# A nanobody against a YhbY-family protein

The binder covers a mostly helical patch on a putative RNA-binding protein of the YhbY family from Parascardovia denticolens. The patch mixes charged and hydrophobic side chains and extends into an adjoining loop. The binder is a 122-residue nanobody, numbered sequentially rather than by an antibody scheme. All structures and binding outcomes here are computer predictions, not measurements.

Target sequence: MARPLTKTQLKTLKTMAMPLKPLLIIGKNNVTDAVVKQAFGLLAQKELIKIQVLADTSEVTVKEAAEDLAGQLGATVVSAMGNRAVLFKRSSRKDIEHIKLGA

Starting nanobody: QVQLVESGGGLVQAGGSLRLSCAASGLTFSTYVMGWFRQAPGKEREFVAAIIRYGVTHYADSVKGRFTISRDNSKNTQYLQMNSLKPEDTAVYYCAAGTSGRLYLAKYVDYWGQGTQVTVSS

Modelled complex:
Amino acid sequence: MARPLTKTQLKTLKTMAMPLKPLLIIGKNNVTDAVVKQAFGLLAQKELIKIQVLADTSEVTVKEAAEDLAGQLGATVVSAMGNRAVLFKRSSRKDIEHIKLGA
Amino acid sequence: QVQLVESGGGLVQAGGSLRLSCAASGLTFSTYVMGWFRQAPGKEREFVAAIIRYGVTHYADSVKGRFTISRDNSKNTQYLQMNSLKPEDTAVYYCAAGTSGRLYLAKYVDYWGQGTQVTVSS
């Protein structure tokens, strides 16, 4: 069970995410099982990912898609703005370089 | 046809425990988010707990530390272990199933059970 991130930790993650390119694209069908499986693997390896939502429906926001996906994965929505969102989840894998957030 | 059947409700003294079960049929259980909501008289139905296919769990603040949700995919059944029960936990408890990670909102529940009464006496 992950502890809630502090405001400072979230700010650090937002800064780290600025240069990231989206690794996952969510289309008109929103958060599918395939998207969840892809995101699970990406977060386990990278801990911090950017996603792009290709929504042409005005009411399905990037925030709604990001919250659905994060809820399914136990991840944190670091930001959700425009057509992009950033998710974070601490990985339990020992063979990766973990993101350092401080106290 | 999807069916969710709750069991395990009843009358219990404050401080006691109950274990609710919800057996599911007619859906691919392993791909569904499963959960529990409850409704006390005169109140809106409220989220209690959810469990997702990767073992991710979510709890309402009012039950954290006292309730534990679990699932057994081999039996297509989810469980709610309720410990340290309080009179405020008295409600009809509903099994819920859906495909959204936002199942804590009732509008994302695709299927409901018929409910099982839990009554916690002083």
């Amino acid at each position: 069970m992950a502890r809630p991130l502090t405001k400072t930790q979230l700010k650090t993650l937002k800064t780290m995410a600025m240069p990231l390119k989206p690794l996952l694209i969510i289309g008109k069908n929103n958060v599918t099982d395939a998207v969840v499986k892809q995101a699970f693997g990406l977060l386990a390896q990278k801990e911090l990912i950017k996603i792009q939502v290709l929504a042409d429906t005005s009411e399905v926001t990037v925030k709604e898609a990001a919250e659905d996906l994060a809820g399914q994965l136990g991840a944190t929505v670091v930001s959700a703005m425009g057509n992009r969102a950033v998710l974070f989840k601490r990985s339990s894998r020992k063979d990766i370089e973990h993101i350092k957030l401080g106290a | 046809q999807v069916q969710l059947v709750e069991s395990g409700g009843g009358l219990v003294q404050a401080g006691g425990s109950l274990r609710l079960s919800c057996a599911a049929s007619g859906l691919t259980f392993s791909t569904y988010v499963m959960g529990w909501f409850r409704q006390a008289p005169g109140k809106e139905r409220e989220f209690v707990a959810a469990i997702i296919r990767y073992g991710v769990t979510h709890y309402a603040d009012s039950v954290k530390g006292r309730f534990t949700i679990s699932r057994d995919n081999s039996k297509n059944t989810q469980y709610l272990q309720m410990n340290s029960l309080k009179p405020e936990d008295t409600a009809v408890y509903y099994c819920a199933a859906g495909t959204s990670g936002r199942l804590y909102l009732a509008k994302y529940v695709d299927y409901w059970g018929q409910g099982t009464q839990v009554t916690v006496s002083s």

At the start, the binder's CDR2 loop reaches the target's Asp33, Phe40 and Gly71 through Gly74, while CDR3 meets the target's Glu67, Asp68 and Gln72. Each step makes substitutions in the working design, the best binder so far, and is compared with it.

## The tip of CDR2

Q: Could aspartate in place of Gly55 strengthen the binder's hold on the target?

A: No, predicted binding stays about level. Neither residue makes steady contact with the target from this CDR2 position, so the added charge apparently has nothing to act on. Gly55 stays.

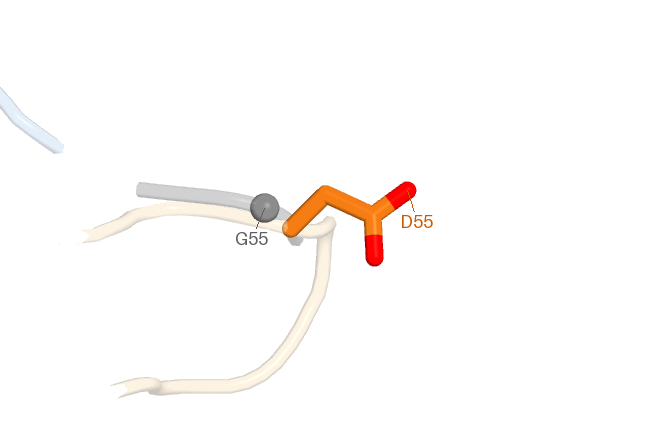
Aspartate in place of Gly55, with no target residue near enough to draw; in close-ups, old side chains are gray, new ones orange and target residues blue. The close-ups each come from a single predicted structure, whose polar contacts are dashed; a bond that most other predictions lack is treated as absent in the text.

Q: How does phenylalanine in place of Tyr54 rate as a change to binding?

A: Roughly neutral, by prediction. The binder's Tyr54 rests against the target's Phe40. Phenylalanine keeps the ring and drops the hydroxyl, which suggests the hydroxyl matters little, although the variant's placement is too uncertain to confirm the same packing. Tyr54 stays.

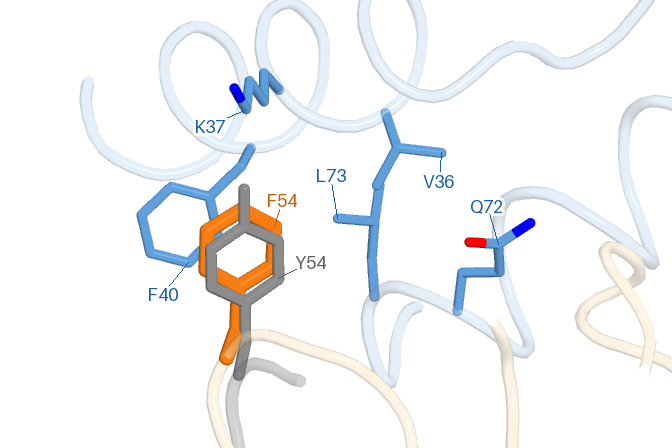
Phenylalanine in place of Tyr54, near the target's Val36, Phe40 and Leu73.

## CDR3 along the acidic helix, and its CDR2 neighbor

Q: Does proline in place of Ser100 weaken the interaction?

A: Yes, it is predicted to. The binder's Ser100 only grazes the target's Asp68 and Gln72, but its neighbors Thr99 and Gly101 hydrogen-bond to the target through their backbones. Proline may restrict the shape this stretch needs, though the variant cannot be placed reliably. Ser100 stays.

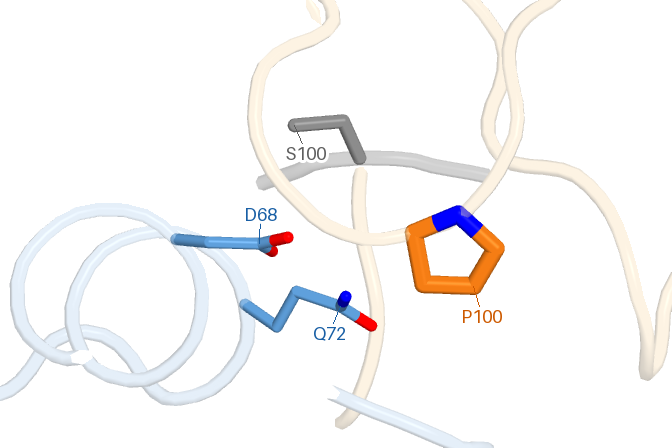
Proline in place of Ser100, overlaid on the earlier pose beside the target's Asp68 and Gln72.

Q: Good or bad for binding: alanine in place of Gly101?

A: Bad, the prediction says. The backbone of the binder's Gly101 hydrogen-bonds to the target's Asp68, and with alanine no dependable pose emerges. Even a methyl group may crowd this close approach or disfavor a backbone turn that comes easily to glycine. Gly101 stays.

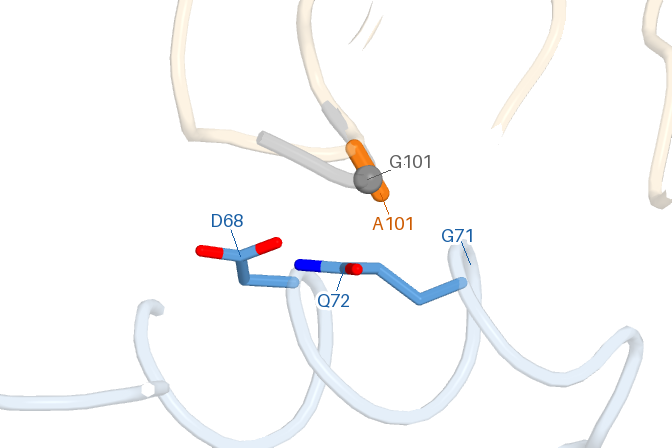
Alanine in place of Gly101, near the target's Asp68, Gly71 and Gln72.

Q: Would a variant with lysine in place of Ser100 and asparagine in place of Arg102 beat the working design?

A: Probably not; they are predicted to be about even. The binder's Arg102 lies against the target's Glu67 and Asp68 and forms a salt bridge with Glu67, which neutral asparagine cannot do. Lysine might compensate by keeping a positive charge near these acids, but the pose is uncertain and the two effects cannot be separated. Neither substitution is kept.

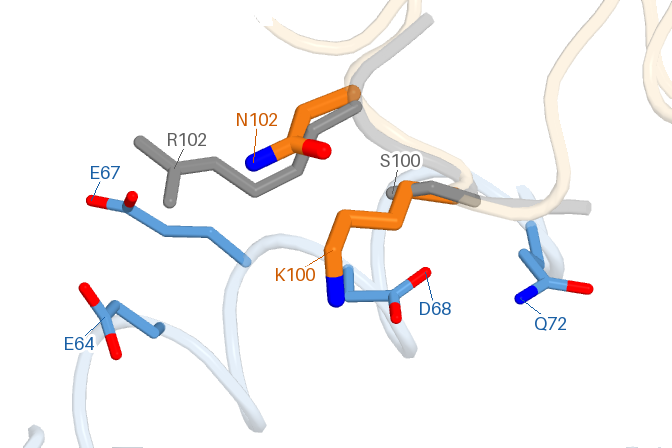
Lysine in place of Ser100 and asparagine in place of Arg102, near the target's Glu64, Glu67, Asp68 and Gln72.

Q: Could aspartate in place of Tyr54, with tryptophan in place of Tyr104, boost binding?

A: No, the pair is predicted to reduce it. Aspartate trades the ring beside the target's Phe40 for a short, charged group, a poor match for a hydrophobic surface. That is a plausible cause, but tryptophan also enlarges a CDR3 residue that brushes the target's Glu67, and no reliable pose helps divide the blame. Both are discarded.

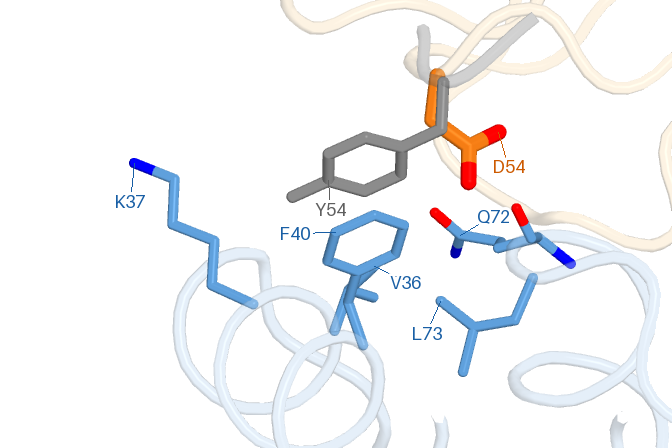
Aspartate in place of Tyr54, overlaid on the earlier pose near the target's Val36, Lys37, Phe40 and Leu73.

Q: How does phenylalanine in place of Gly101 rate?

A: Harmful, by prediction. As with alanine, the variant has no trustworthy placement. A large ring evidently offers nothing to make up for losing glycine, whose backbone reaches the target's Asp68. Gly101 stays.

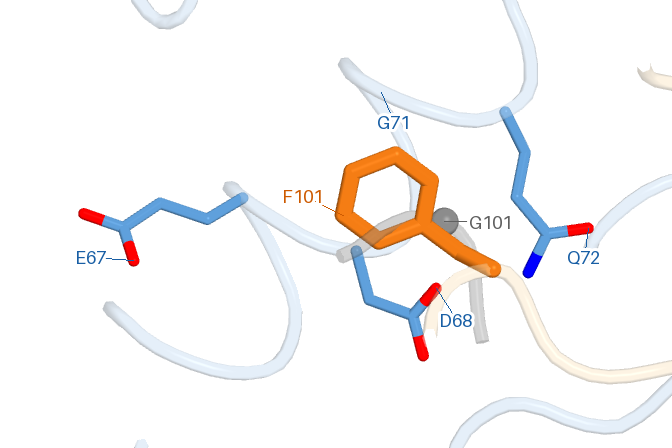
Phenylalanine in place of Gly101, near the target's Glu67, Asp68, Gly71 and Gln72.

Q: Does phenylalanine in place of Tyr54, together with proline in place of Gly101, weaken the interaction?

A: Yes, predicted binding falls, and the pose is unresolved. Phenylalanine alone was about neutral, so suspicion rests on proline. It stiffens the loop and lacks the backbone NH that glycine can offer the target's Asp68. Neither substitution is kept.

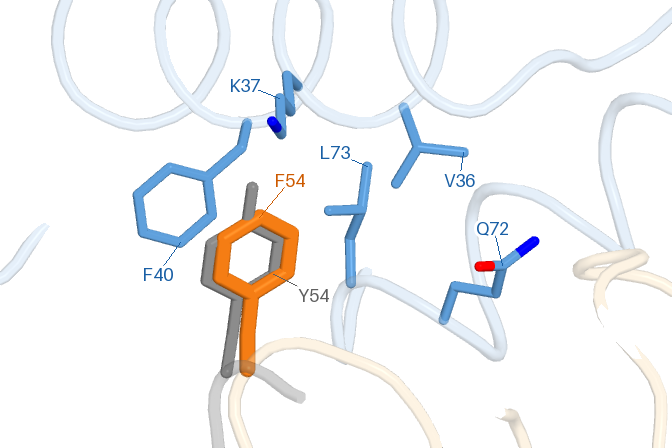
Phenylalanine in place of Tyr54, with the target's Val36, Phe40 and Leu73 nearby.

Q: Good or bad for binding: arginine in place of Ser100?

A: Bad, in the model. A positive charge beside the target's Asp68 looks attractive, yet serine's light touch gives way to an unsettled pose. Bulk may be a problem, but the variant with lysine here and asparagine at 102 held level, so size alone is an incomplete explanation. Ser100 stays.

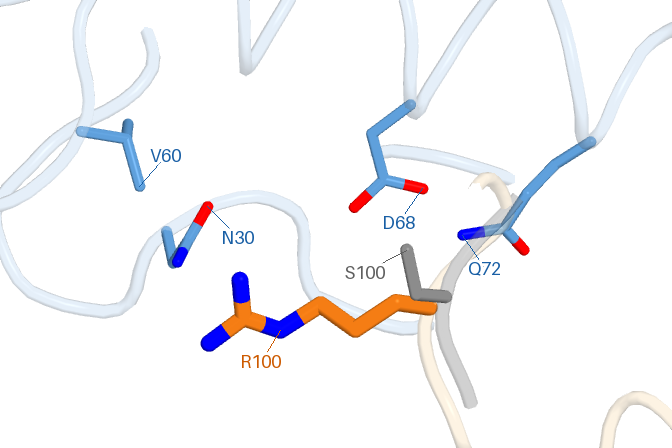
Arginine in place of Ser100, near the target's Asn30, Val60, Asp68 and Gln72.

## CDR1 and the flanks of the contact loops

Q: Would a variant with phenylalanine in place of Met34 outdo the working design?

A: Yes, it is predicted to bind better. Neither side chain at this CDR1 position touches the target steadily, so contacts do not explain the gain. The residue usually points into a nanobody's core, where a ring might steady the loops above it. Phe34 enters the working design.

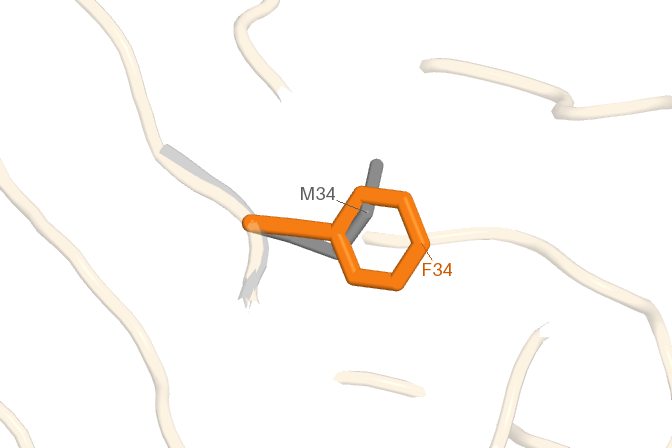
Phenylalanine in place of Met34, with no target residue close enough to draw.

Q: Could threonine in place of Ile52 strengthen binding?

A: Yes, the model expects it to. The binder's Ile52 simply packs against the target's Gln72. Threonine keeps that contact and adds a hydrogen bond to the Gln72 backbone, so a smaller, polar residue seems to fit better. The gain comes even though the binder's Arg53 now sits near the like charge of the target's Lys37. Thr52 is carried forward with Phe34.

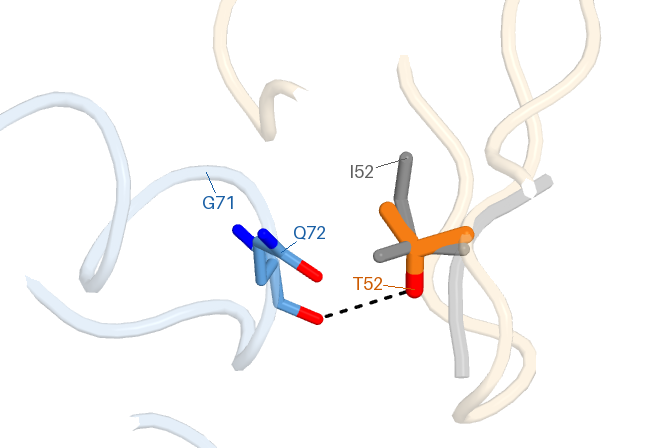
Threonine in place of Ile52, beside the target's Gly71 and Gln72.

Q: How does arginine in place of Leu105 rate?

A: About neutral, by prediction. Neither residue at this CDR3 position has a lasting contact with the target, and the new charge finds no partner among its acids. Leu105 stays.

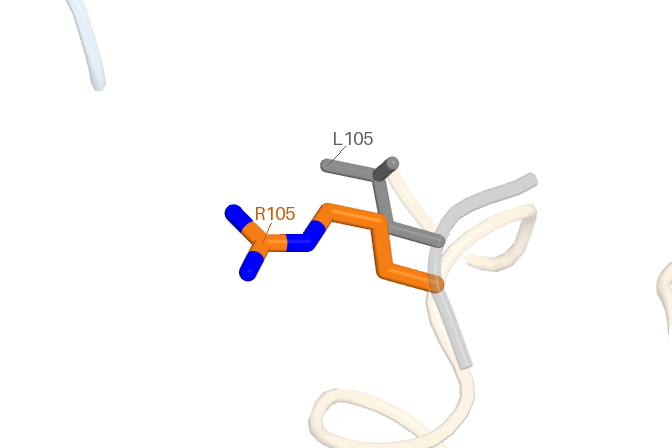
Arginine in place of Leu105, with no target residue within drawing range.

## The hydrophobic patch and the helix end at Gln72

Q: Does glutamate in place of Tyr54 weaken the interaction?

A: Yes, the predicted loss is large. In the working design, the binder's Tyr54 now lies against the target's Val36, Phe40 and Leu73. The glutamate variant has no credible pose, probably because it loses the ring and brings a water-loving charge to a hydrophobic patch. Tyr54 stays.

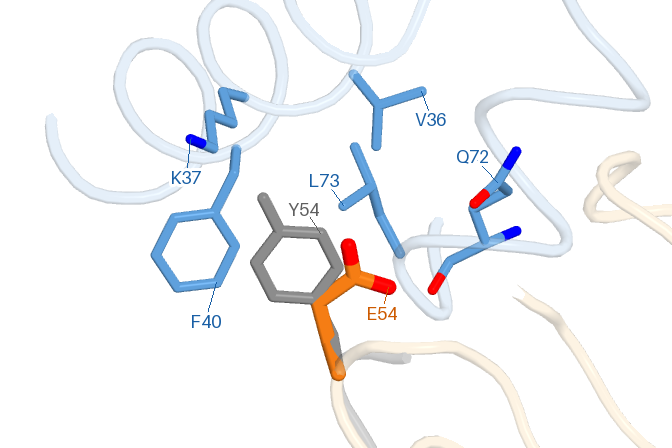
Glutamate in place of Tyr54, overlaid on the earlier pose near the target's Val36, Lys37, Phe40 and Leu73.

Q: Good or bad for binding: threonine in place of His58, with leucine in place of Gly101?

A: Very bad, according to the prediction. The binder's His58 rests on the target's Gly71 and hydrogen-bonds to its backbone, while Gly101 bonds to Asp68. The variant cannot be positioned with confidence. Leucine fits the pattern of losses at 101, but threonine's share is unknown. Both are discarded.

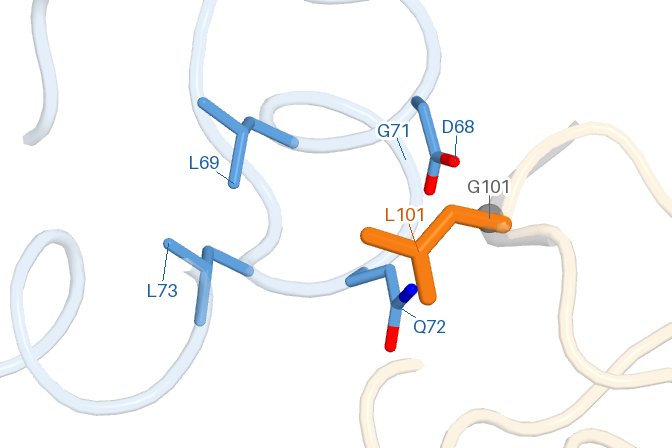
Leucine in place of Gly101, overlaid on the earlier pose near the target's Asp68, Leu69, Gly71 and Gln72.

Q: Would a variant with glutamine in place of Tyr54 beat the working design?

A: No, it is predicted to fall short. Glutamine still reaches the target's Val36 and Phe40 but loses Leu73. Its loss is smaller than glutamate's, which suggests that a negative charge is costly here and that even a neutral amide is a poor stand-in for a ring. Tyr54 stays.

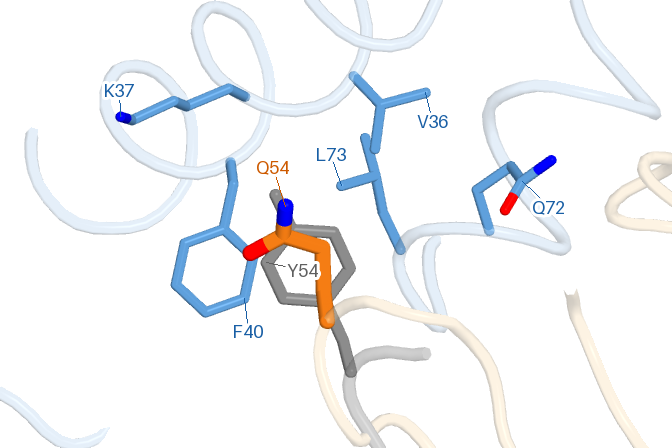
Glutamine in place of Tyr54, near the target's Val36, Phe40 and Leu73.

Q: Could alanine in place of Thr52, with glutamine in place of His58, boost binding?

A: Yes, predicted binding improves. Alanine still packs against the target's Gln72 and glutamine only skims Gly71, so the old hydrogen bonds to those backbones are gone. Meanwhile, the binder's Arg53 is no longer close to the target's Lys37, and it gains packing on Val36 and a hydrogen bond to Gln72. That rearrangement may outweigh the lost bonds, though neither substitution can be credited alone. Ala52 and Gln58 join Phe34 in the working design.

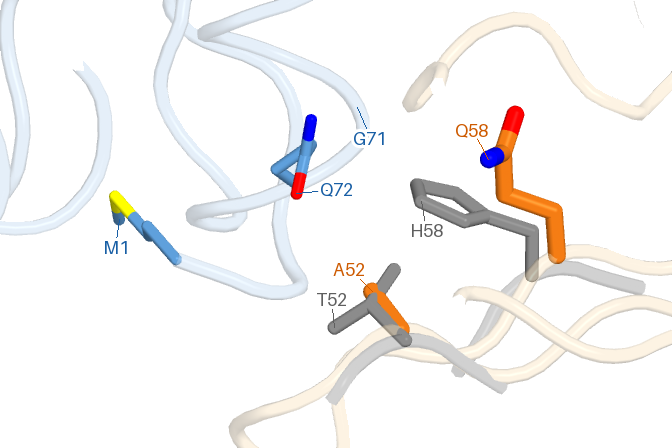
Alanine in place of Thr52 and glutamine in place of His58, near the target's Gly71 and Gln72.

Q: How does isoleucine in place of Ser100 rate?

A: Harmful, the model indicates. Isoleucine packs against the target's Asp68, which serine only grazed, but the binder's Arg102 loses its own packing there. Exchanging a positive neighbor for a hydrophobic one is probably a poor trade beside an acid. Ser100 stays.

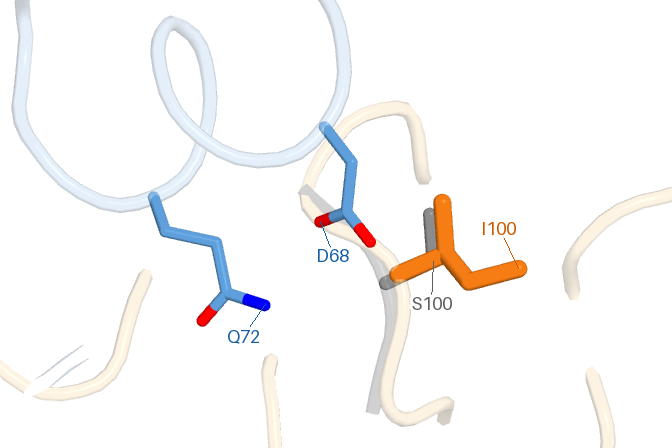
Isoleucine in place of Ser100, beside the target's Asp68 and Gln72.

Q: Does aspartate in place of Thr99, with serine in place of Gly101, weaken the interaction?

A: Yes, predicted binding drops sharply, and no firm pose remains. The original binder residues make backbone hydrogen bonds to the target's Gln72 and Asp68, respectively. Aspartate brings negative charge toward an acidic helix, and serine adds a side chain where none has helped; either or both may be responsible. Neither is kept.

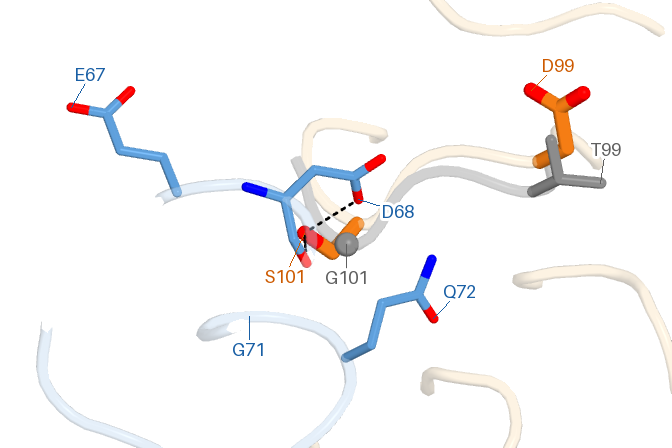
Aspartate in place of Thr99 and serine in place of Gly101, near the target's Glu67, Asp68, Gly71 and Gln72.

## The whole interface

The best design has phenylalanine in place of Met34, alanine in place of Ile52 and glutamine in place of His58. It is predicted to bind far better than the starting nanobody, and its interface is modelled with confidence.

Final nanobody: QVQLVESGGGLVQAGGSLRLSCAASGLTFSTYVFGWFRQAPGKEREFVAAIARYGVTQYADSVKGRFTISRDNSKNTQYLQMNSLKPEDTAVYYCAAGTSGRLYLAKYVDYWGQGTQVTVSS

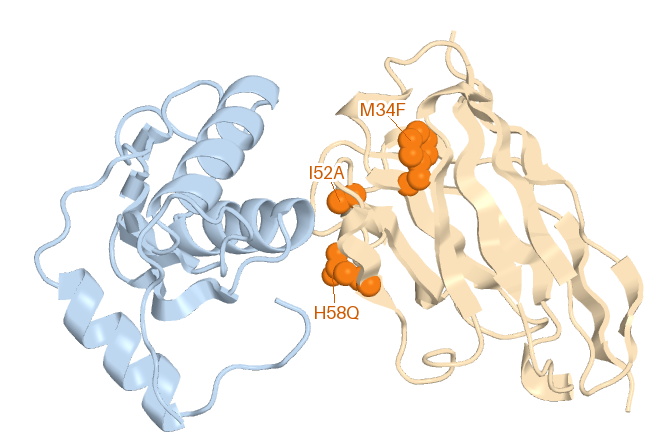
The final complex, with the target pale blue, the binder pale orange and the side chains that differ from the start as orange spheres.

In CDR2, the predictions favor an aromatic ring at binder position 54 against the target's Phe40 and Leu73, with acidic residues and glutamine best avoided. Arg53 pairs with the target's Asp33, packs on Val36 and hydrogen-bonds to Gln72, while Val56 covers Gln72, Leu73 and Gly74, although neither was varied. Position 52 appears to prefer something smaller than isoleucine, with alanine favored in combination with Gln58. Away from the contacts, phenylalanine is favored at 34.

In CDR3, the predictions favor preserving the backbone hydrogen bonds from Thr99 to the target's Gln72 and from Gly101 to Asp68. Glycine is the choice at 101, since every variant replacing it fares worse. Serine is the safest residue at 100, where proline, arginine and isoleucine each lower predicted binding. Arg102 supplies a positive partner for the target's Glu67, though its necessity is unproven. Overall, the modelled target wants a ring on its hydrophobic patch, positive charges facing its acids, and a compact, uncrowded loop along the helix.